Researcher: The target is a DUF2846 domain-containing protein from Acinetobacter. Its site is a patch of strands and loops mixing acidic, basic and hydrophobic side chains. The binder is an antibody Fv, with heavy (HC) and light (LC) chains each numbered sequentially.

Target: MIRSGSLVLLSLLLTACGTPLSTYNKPSNLLFQQKDGNSNQVIHVYRDNKLCLNDDKNRQVCPINFYIDDFKAGTFYINNKANYYLKPDAYVLKVKSCKTECATYVFKLDLNNQLKAPDFKISIDENDKPFITQISTQGVS

Starting Fv: VH: QVQLVQSGAEVKKPGASVKVSCKASGYDFAEHAMHWVRQAPGQGLEWMGYIYPGADLTKYNEKFRGKATMTSDTSASTAYMELSSLRSDDTAVYYCARLVSTDEEMDYWGQGTTVTVSS VL: DIVMTQSPSTLSASVGDRVTITCKASQDIQDELAWYQQKPGKAPKLLISDAKKLLSGVPSRFSGSGSGTEFTLTISSLQPDDFATYFCQQYFDSPGTFGQGTKLEIK

Here is the predicted structure of the unmutated complex.
């Protein structure tokens, strides 16, 4: 007696529980991705490795949304990074995170006064409130 | 709940100016860009620009630079758009809008202000 | 500026029909496209964001598809409330431009 169908059930039983790591690999919903003659100023944005309280790297319920002049420009999990191509102008950068309530942080940027492409860090403080700060170039990289 | 309430219809002569108001309620007015969009009779929508009230930042579609001036009064939660040197082709409905910028993915529009420019 | 071209300009249909409205972008805009419905004398209403994401409270007969340069709004079974003008908008780059509109009329 030959049993030809038994192996299919074993493959289904090995399905992993939990969120795929690919969910956290890169930011989603990106804007400002096209460099051209007018949009030739780059900014570098990354989220550090600081987790919200009770999160872990395989189960994050606290992504940080990033906005340029109120346009949603990306959703950042820990260690995500993206570049944005902007016109030489002033902008409002905003980060927002919602857990039980939404919290925001606003940073004013003036690219007309920048000598080099600025780097920005997105992070969360000890109270699960998001913030964004420009990174110093004094040997911290 | 978010509401945007605009000033009433205006009839103007060529060469005059008009200032349209947009009063916001139900959200933090200073923390969101307010967009202005026009719609000429029987035509599509045209984005005119926005103001970010908390930063006193304005950006214009170049087509409307010099024609439109956008301002705000954060203490009154009110955005303004002034059109100068009106011509008959400025006849349109003018909307203020808070476009998609939140995780709730909702837009909010004023009811529109009809500006008619005629001799 | 990114040019958004809608087709058809006018569409006549009956209640119960399946209708399709197309929007073409002059360059790759990924999925940064919205669909709006506008009834006479009313402000536009957002139906779909990010090409395919149906907003809360919008009937499930509405759907969006496409990416890159070609996008489609589909109404699977037309209802009386759906006779309106429909606009696409790109928000990939400033200025966020609209298509010229598609007027959906009762046959």
């Amino acid at each position: 007696m030959i049993r030809s169908g038994s192996l299919v059930l074993l493959s289904l039983l090995l399905t992993a529980c939990g969120t795929p790591l690919s969910t956290y690999n890169k930011p989603s919903n990106l804007l400002f991705q096209q460099k051209d003659g007018n949009s030739n100023q780059v900014i570098h944005v990354y989220r550090d490795n600081k987790l919200c309280l009770n999160d872990d790297k395989n189960r994050q319920v606290c992504p940080i949304n990033f906005y340029i002049d109120d346009f949603k420009a990306g959703t950042f999990y820990i260690n995500n990074k993206a570049n944005y191509y902007l016109k030489p102008d002033a902008y409002v950068l905003k980060v927002k995170s919602c857990k039980t309530e939404c919290a925001t942080y606003v940073f004013k940027l003036d690219l007309n006064n920048q000598l080099k492409a600025p780097d920005f860090k997105i992070s969360i403080d000890e109270n699960d409130k998001p913030f964004i700060t420009q990174i110093s170039t004094q040997g911290v990289s | 709940q978010v509401q945007l309430v605009q000033s009433g219809a205006e009839v103007k002569k060529p060469g005059a100016s008009v200032k349209v108001s947009c009063k916001a309620s139900g959200y933090d007015f200073a923390e969101h860009a307010m967009h202005w969009v026009r719609q000429a009779p029987g035509q599509g929508l045209e984005w005119m620009g926005y103001i970010y009230p908390g930063a006193d930042l304005t950006k214009y579609n170049e087509k409307f630079r010099g024609k439109a001036t956008m301002t705000s009064d954060t203490s009154a939660s009110t955005a303004y758009m002034e059109l100068s040197s009106l011509r008959s082709d400025d006849t349109a409905v003018y909307y203020c809008a808070r476009l998609v910028s939140t995780d709730e993915e909702m837009d909010y529009w004023g009811q529109g202000t009809t500006v008619t420019v005629s001799s | 500026d990114i040019v958004m071209t809608q087709s058809p300009s006018t569409l006549s249909a009956s209640v119960g029909d399946r209708v399709t409205i197309t929007c073409k972008a002059s360059q790759d805009i990924q999925d940064e496209l919205a669909w709006y419905q506008q009834k006479p004398g009313k402000a536009p209403k957002l139906l779909i964001s990010d090409a395919k994401k149906l907003l809360s409270g919008v009937p499930s007969r509405f759907s969006g598809s496409g990416s890159g340069t070609e996008f489609t709004l589909t109404i699977s079974s037309l209802q009386p409330d759906d006779f309106a003008t429909y606009f696409c908008q790109q928000y990939f780059d400033s200025p966020g431009t609209f298509g010229q509109g598609t007027k959906l009329e009762i046959k």

How do they meet?

Modeller: Every structure and binding effect here is inferred by computation, not observed. HC Tyr50, Tyr52 and Ala33 gather around target Asp69, Asp70 and Phe71, and HC Lys59 forms a salt bridge with Asp69. The LC reaches target Leu31 and Gln34.

Researcher: HC Tyr52 lies against target Asp69, Asp70 and Val92. What does p.Tyr52Asn do?

Modeller: Predicted binding is much weaker than for the starting design. No reliable pose emerges, but asparagine probably cannot cover the surface the ring did.

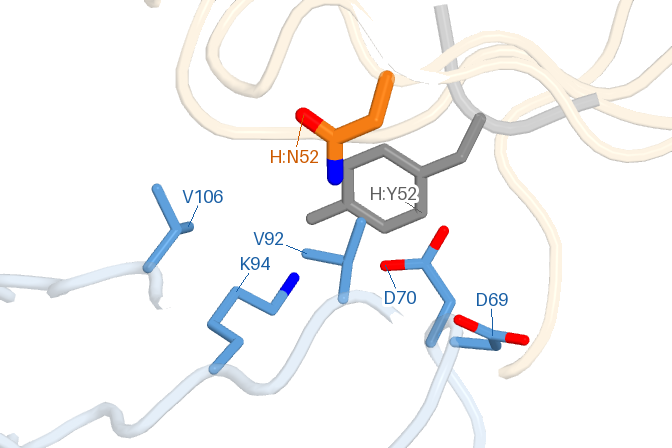
HC p.Tyr52Asn, with the old side chain gray, the new one orange, and target residues including Asp69, Asp70 and Val92 blue. Dashes in these pictures mark polar contacts in a single prediction; the description keeps to bonds found in a majority of the models.

Researcher: HC Glu31 hydrogen-bonds to target Thr104 and, through its backbone, to Lys94. What about p.Glu31Arg?

Modeller: This mutant ranks worse. Its placement is uncertain, though a positive charge near target Lys94 may be unwelcome.

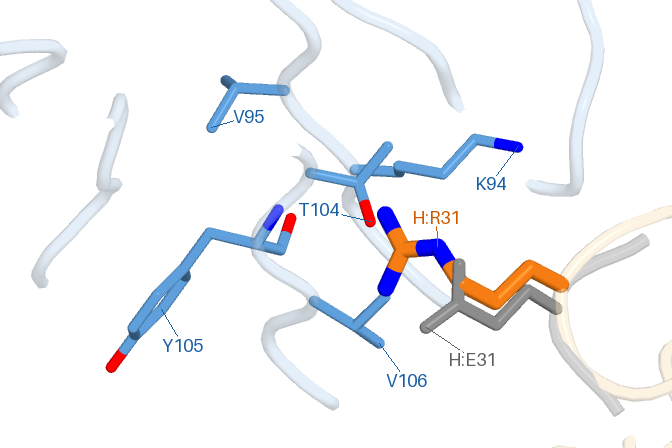
HC p.Glu31Arg, overlaid on the earlier pose, near target Lys94 and Thr104.

Researcher: And HC p.Val100Arg, where the valine has no lasting contact with the target?

Modeller: Predicted affinity decreases sharply, leaving no dependable pose to explain why. A long, charged side chain might disturb CDR-H3.

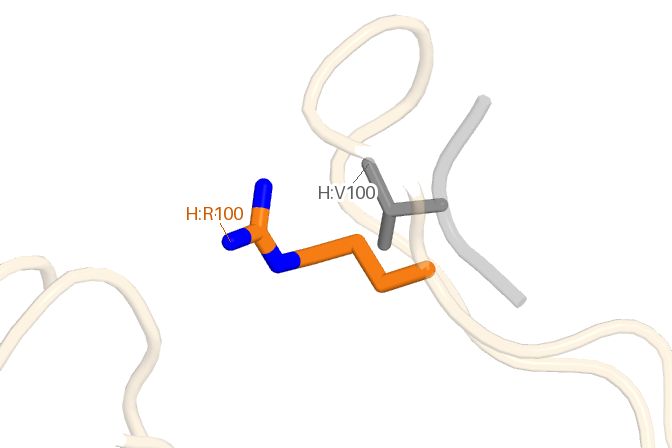
HC p.Val100Arg, with no target residue near enough to draw.

Researcher: HC p.Tyr52Arg replaces the ring resting on target Asp69, Asp70 and Val92 with a cation. How does it fare?

Modeller: It is computed to be highly unfavorable, and the complex cannot be placed reliably. Charge complementary to the aspartates seems no substitute for aromatic packing.

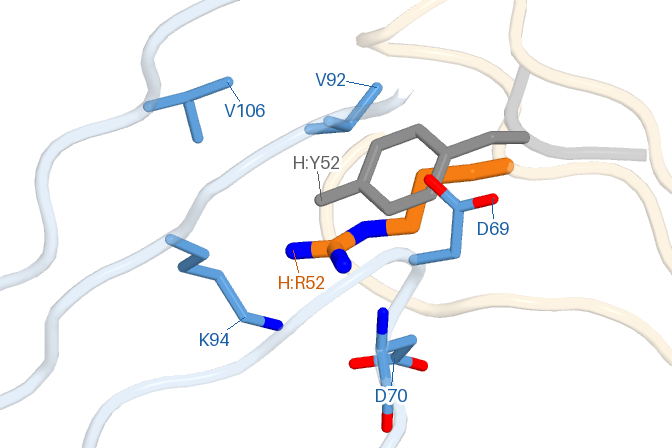
HC p.Tyr52Arg, overlaid on the earlier pose, beside target Asp69, Asp70 and Val92.

Researcher: Consider LC p.Glu32Lys + p.Asp93Ser + p.Ser94Val. Glu32 rests on target Leu31, Asp93 sits near target Asp36, and Ser94 grazes target Lys87.

Modeller: Predicted binding is stronger, and this mutant becomes the incumbent. LC Lys32 keeps the Leu31 contact, Ser93 has no regular partner, and Val94 meets target Phe71. Relieving repulsion between aspartates and adding hydrophobic contact could both help, but the contributions cannot be separated.

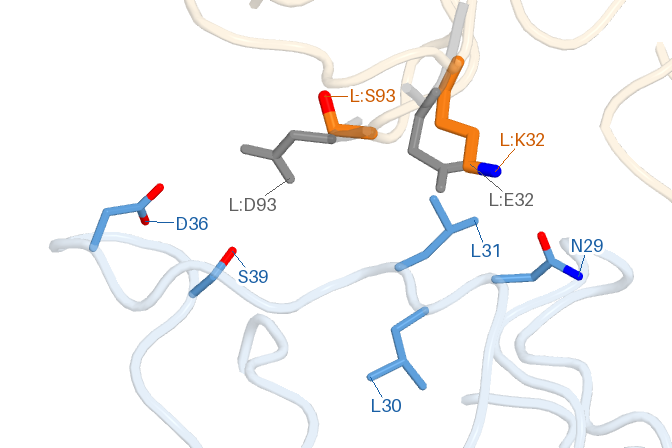
LC p.Glu32Lys + p.Asp93Ser, with target Asn29, Leu31 and Asp36.

Researcher: What of HC p.His32Tyr + p.Ala33Gly? In the incumbent, His32 brushes target Asp70 and Lys94, while Ala33 nestles against Asp70 and makes a backbone hydrogen bond to it.

Modeller: The pair is predicted to be deleterious. HC Tyr32 hydrogen-bonds to target Lys96, and HC Gly33 retains the backbone bond but loses the packing. Removing the methyl group may outweigh the gains, though either replacement could be responsible.

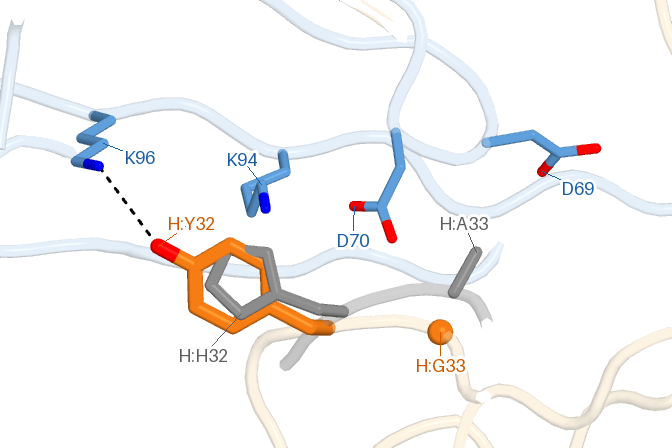
HC p.His32Tyr + p.Ala33Gly, with target Asp70, Lys94 and Lys96.

Researcher: Take HC p.Glu31Asp + p.Tyr52Asp + p.Ser101Asp. Glu31 bonds through its backbone to target Lys94, Tyr52 covers target Asp69, Asp70 and Val92, and Ser101 touches target Phe71.

Modeller: It ranks far worse than the incumbent. The pose shifts: HC Asp52 forms a salt bridge with target Lys94, HC Asp31 hardly reaches that lysine, and HC Asp101 has no stable contact. HC Ala33 also loses its bond to target Asp70. Added acids probably suit this acidic patch poorly.

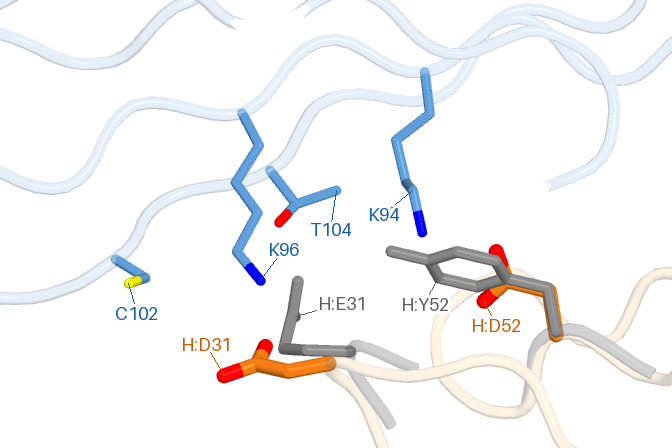
HC p.Tyr52Asp + p.Glu31Asp, with the old binder overlaid on the new pose, near target Lys94, Lys96 and Thr104.

Researcher: HC Lys59 now forms salt bridges with target Asp69 and Asp89 and hydrogen-bonds to the Ala90 backbone. What happens with p.Lys59His?

Modeller: Predicted affinity decreases. Histidine hydrogen-bonds to Asp69 and Ala90 and lies against target Asp89 and Tyr91, but makes no salt bridge. Although HC Arg65 pairs with Asp89, a full positive charge seems to be preferred at HC position 59.

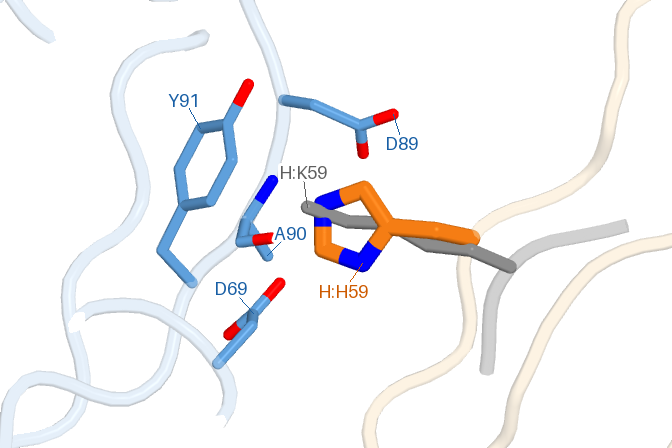
HC p.Lys59His among target Asp69, Asp89, Ala90 and Tyr91.

Researcher: HC p.Ser101Gly removes the side chain of a residue lying against target Phe71. What follows?

Modeller: The replacement is computed to be favorable and is carried forward. Gly101 makes a backbone-to-backbone hydrogen bond with target Lys72. HC Asp103 does likewise with target Asp70, despite their like charges, and leans on target Lys94. Glycine's flexibility plausibly lets the loop align with the target's main chain.

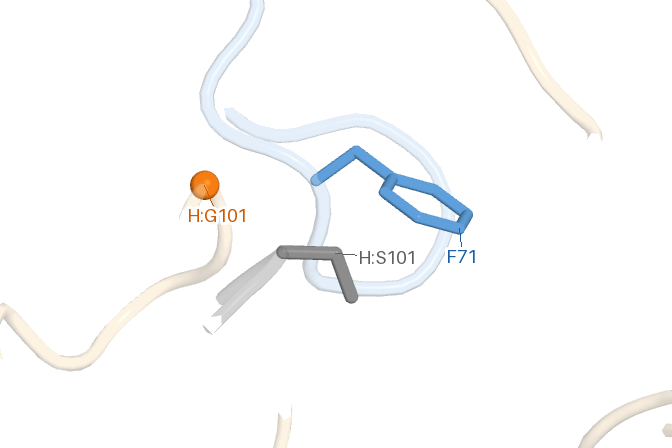
HC p.Ser101Gly beside target Phe71.

Researcher: How about HC p.Glu31Ser + HC p.Ala33Lys + LC p.Val94Met? The old residues contact target Lys94, Asp70, and the Phe32 and Phe71 pair, respectively.

Modeller: Predicted binding is far weaker, with no trustworthy pose. Lysine may be too large for the alanine's space, but no single replacement can be blamed.

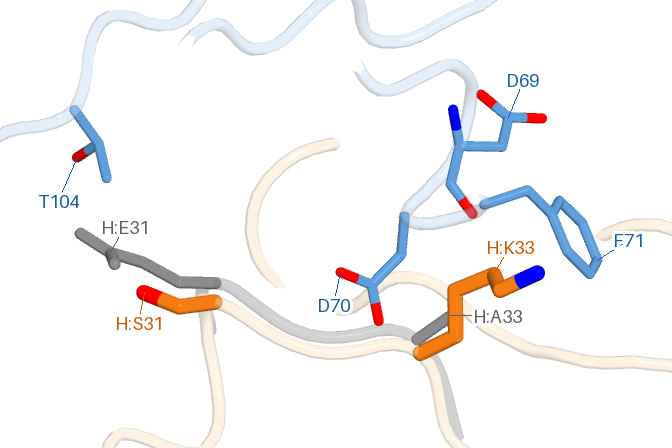
HC p.Ala33Lys + p.Glu31Ser, overlaid on the earlier pose, near target Asp69, Asp70, Phe71 and Thr104.

Researcher: What does HC p.Tyr52Asp do alone, in place of the ring on target Asp69, Asp70 and Val92?

Modeller: It is predicted to be strongly deleterious. Asp52 only skims Val92, HC Tyr50 leaves target Phe71, and HC Asp103 loses its backbone bond to Asp70. As with asparagine and arginine, the missing ring is the likely cause, perhaps compounded here by repulsion.

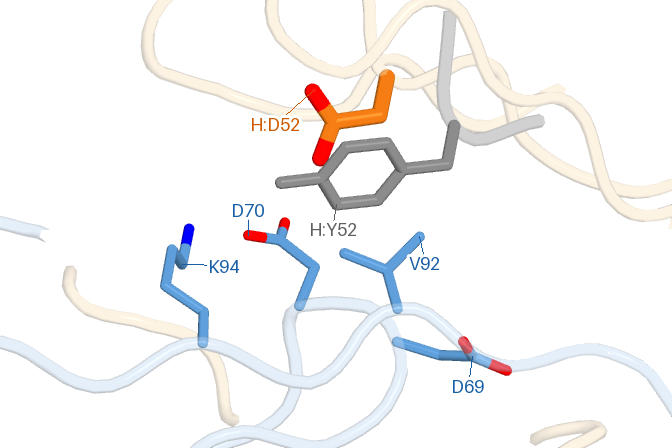
HC p.Tyr52Asp, with target Asp69, Asp70, Val92 and Lys94.

Researcher: LC Ser93 has no consistent partner on the target. And p.Ser93Met?

Modeller: That is predicted to be neutral, so the incumbent stays. Methionine just reaches target Gln34, while HC Lys59 loses contact with target Tyr91. The position may be too peripheral for extra bulk to matter.

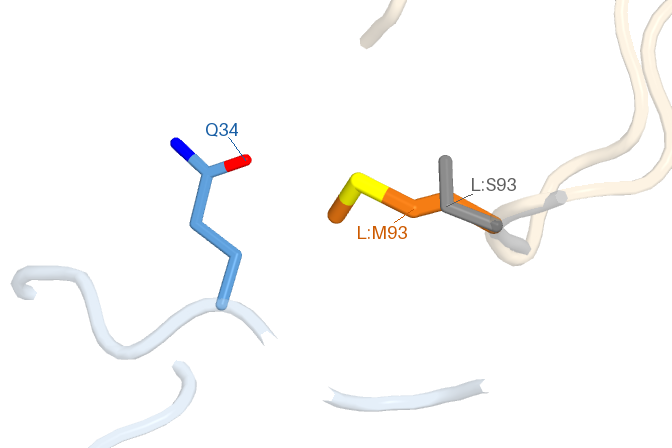
LC p.Ser93Met near target Gln34.

Researcher: HC p.Glu31Asp + p.Tyr52Asp alters the residue bonded to target Lys94 and the ring over target Asp69, Asp70 and Val92. Where does it rank?

Modeller: Far worse. In a shifted pose, HC Asp52 pairs with target Lys94, which HC Asp31 scarcely contacts. HC Tyr50 comes off target Phe71, and HC Leu57 off target Ala90 and Tyr91. New salt bridges apparently cannot repay the lost packing.

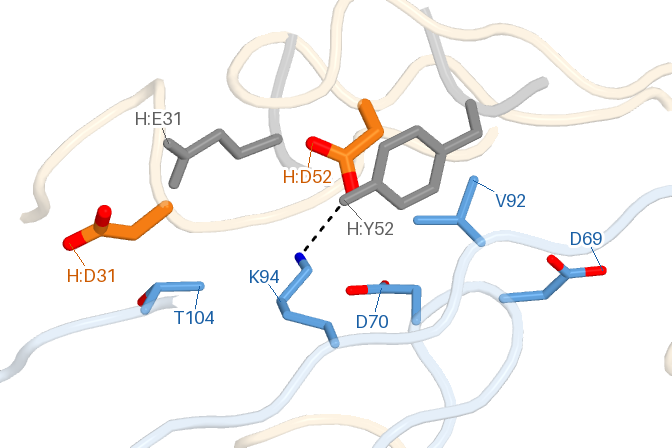
HC p.Tyr52Asp + p.Glu31Asp, with target Asp69, Asp70, Val92 and Lys94.

Researcher: And HC p.Ala33Gly by itself, where alanine both touches target Asp70 and bonds to it through the backbone?

Modeller: Predicted binding is weaker. The backbone bond survives and some contacts appear elsewhere, but the alanine's packing goes, as does that of HC Tyr52 on target Asp69 and Asp70 and HC Tyr50 on target Phe71. The methyl group may help seat those rings.

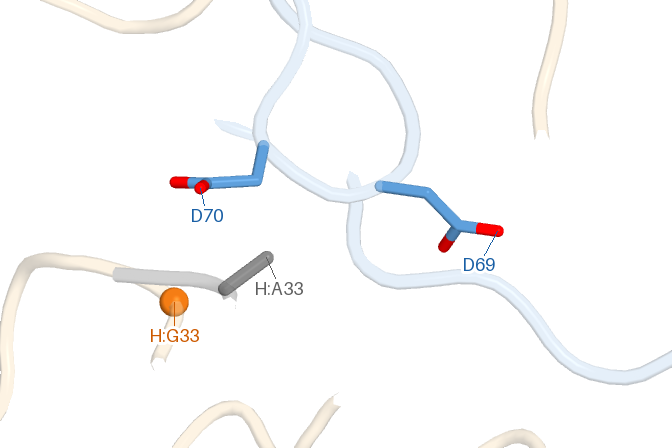
HC p.Ala33Gly beside target Asp69 and Asp70.

Researcher: What about HC p.Thr58Ala + p.Glu104Asn? Neither old residue engages the target persistently.

Modeller: Predicted affinity increases, making this mutant the incumbent. Neither new residue holds a target contact, so direct interactions do not explain the gain. Altered loop shape or reduced negative charge might contribute.

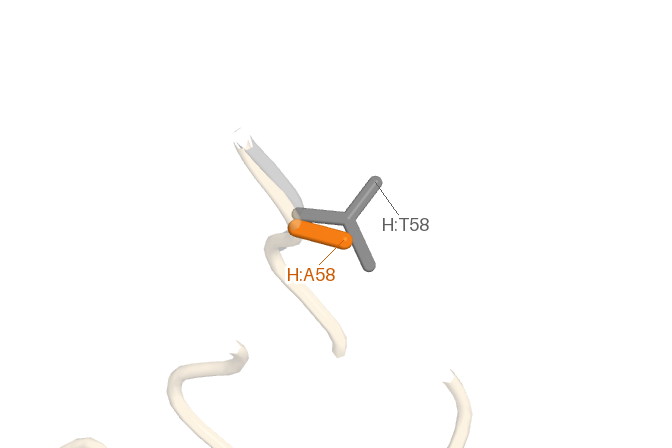
HC p.Thr58Ala, with no target residue close enough to show.

Researcher: Which design is best overall?

Modeller: That one, which ranks far better than the start and has a confidently predicted interface. It carries HC p.Thr58Ala + p.Ser101Gly + p.Glu104Asn and LC p.Glu32Lys + p.Asp93Ser + p.Ser94Val.

Final Fv: VH: QVQLVQSGAEVKKPGASVKVSCKASGYDFAEHAMHWVRQAPGQGLEWMGYIYPGADLAKYNEKFRGKATMTSDTSASTAYMELSSLRSDDTAVYYCARLVGTDNEMDYWGQGTTVTVSS VL: DIVMTQSPSTLSASVGDRVTITCKASQDIQDKLAWYQQKPGKAPKLLISDAKKLLSGVPSRFSGSGSGTEFTLTISSLQPDDFATYFCQQYFSVPGTFGQGTKLEIK

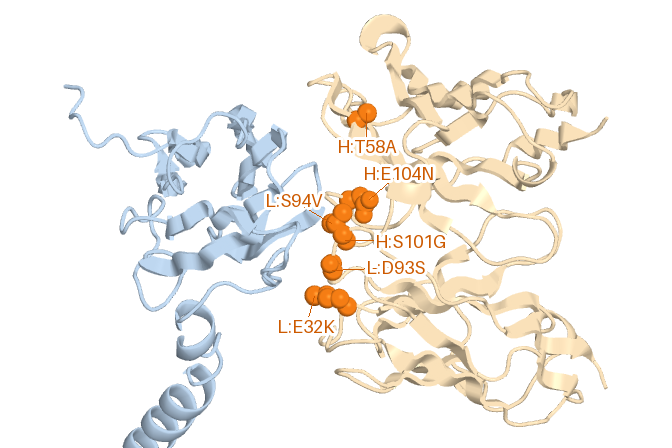
The final complex, with the target pale blue, the binder pale orange, and side chains that differ from the start as orange spheres.

Researcher: What does this target want from a binder?

Modeller: The predictions favor close packing around target Asp69, Asp70 and Phe71. That means tyrosine at HC 52, alongside HC Tyr50 and His35, a small alanine at HC 33, and a positive lysine at HC 59 to pair with Asp69.

They also favor glycine at HC 101, bonding to the backbone of target Lys72. In the final model, nearby HC Asp103 forms salt bridges with target Lys94 and Lys96. Hydrophobic LC Val94 sits against target Phe32 and Phe71, LC Lys32 hydrogen-bonds to target Asn29, and LC 93 is uncharged, although these LC replacements are supported only as a group, as are HC Ala58 and Asn104.

The predictions argue against trading the HC Tyr52 ring for a small polar or charged side chain, trimming HC Ala33 to glycine, placing histidine at HC 59, or introducing arginine at HC 31 or 100. Added polar contacts appear worthwhile only when the central packing survives.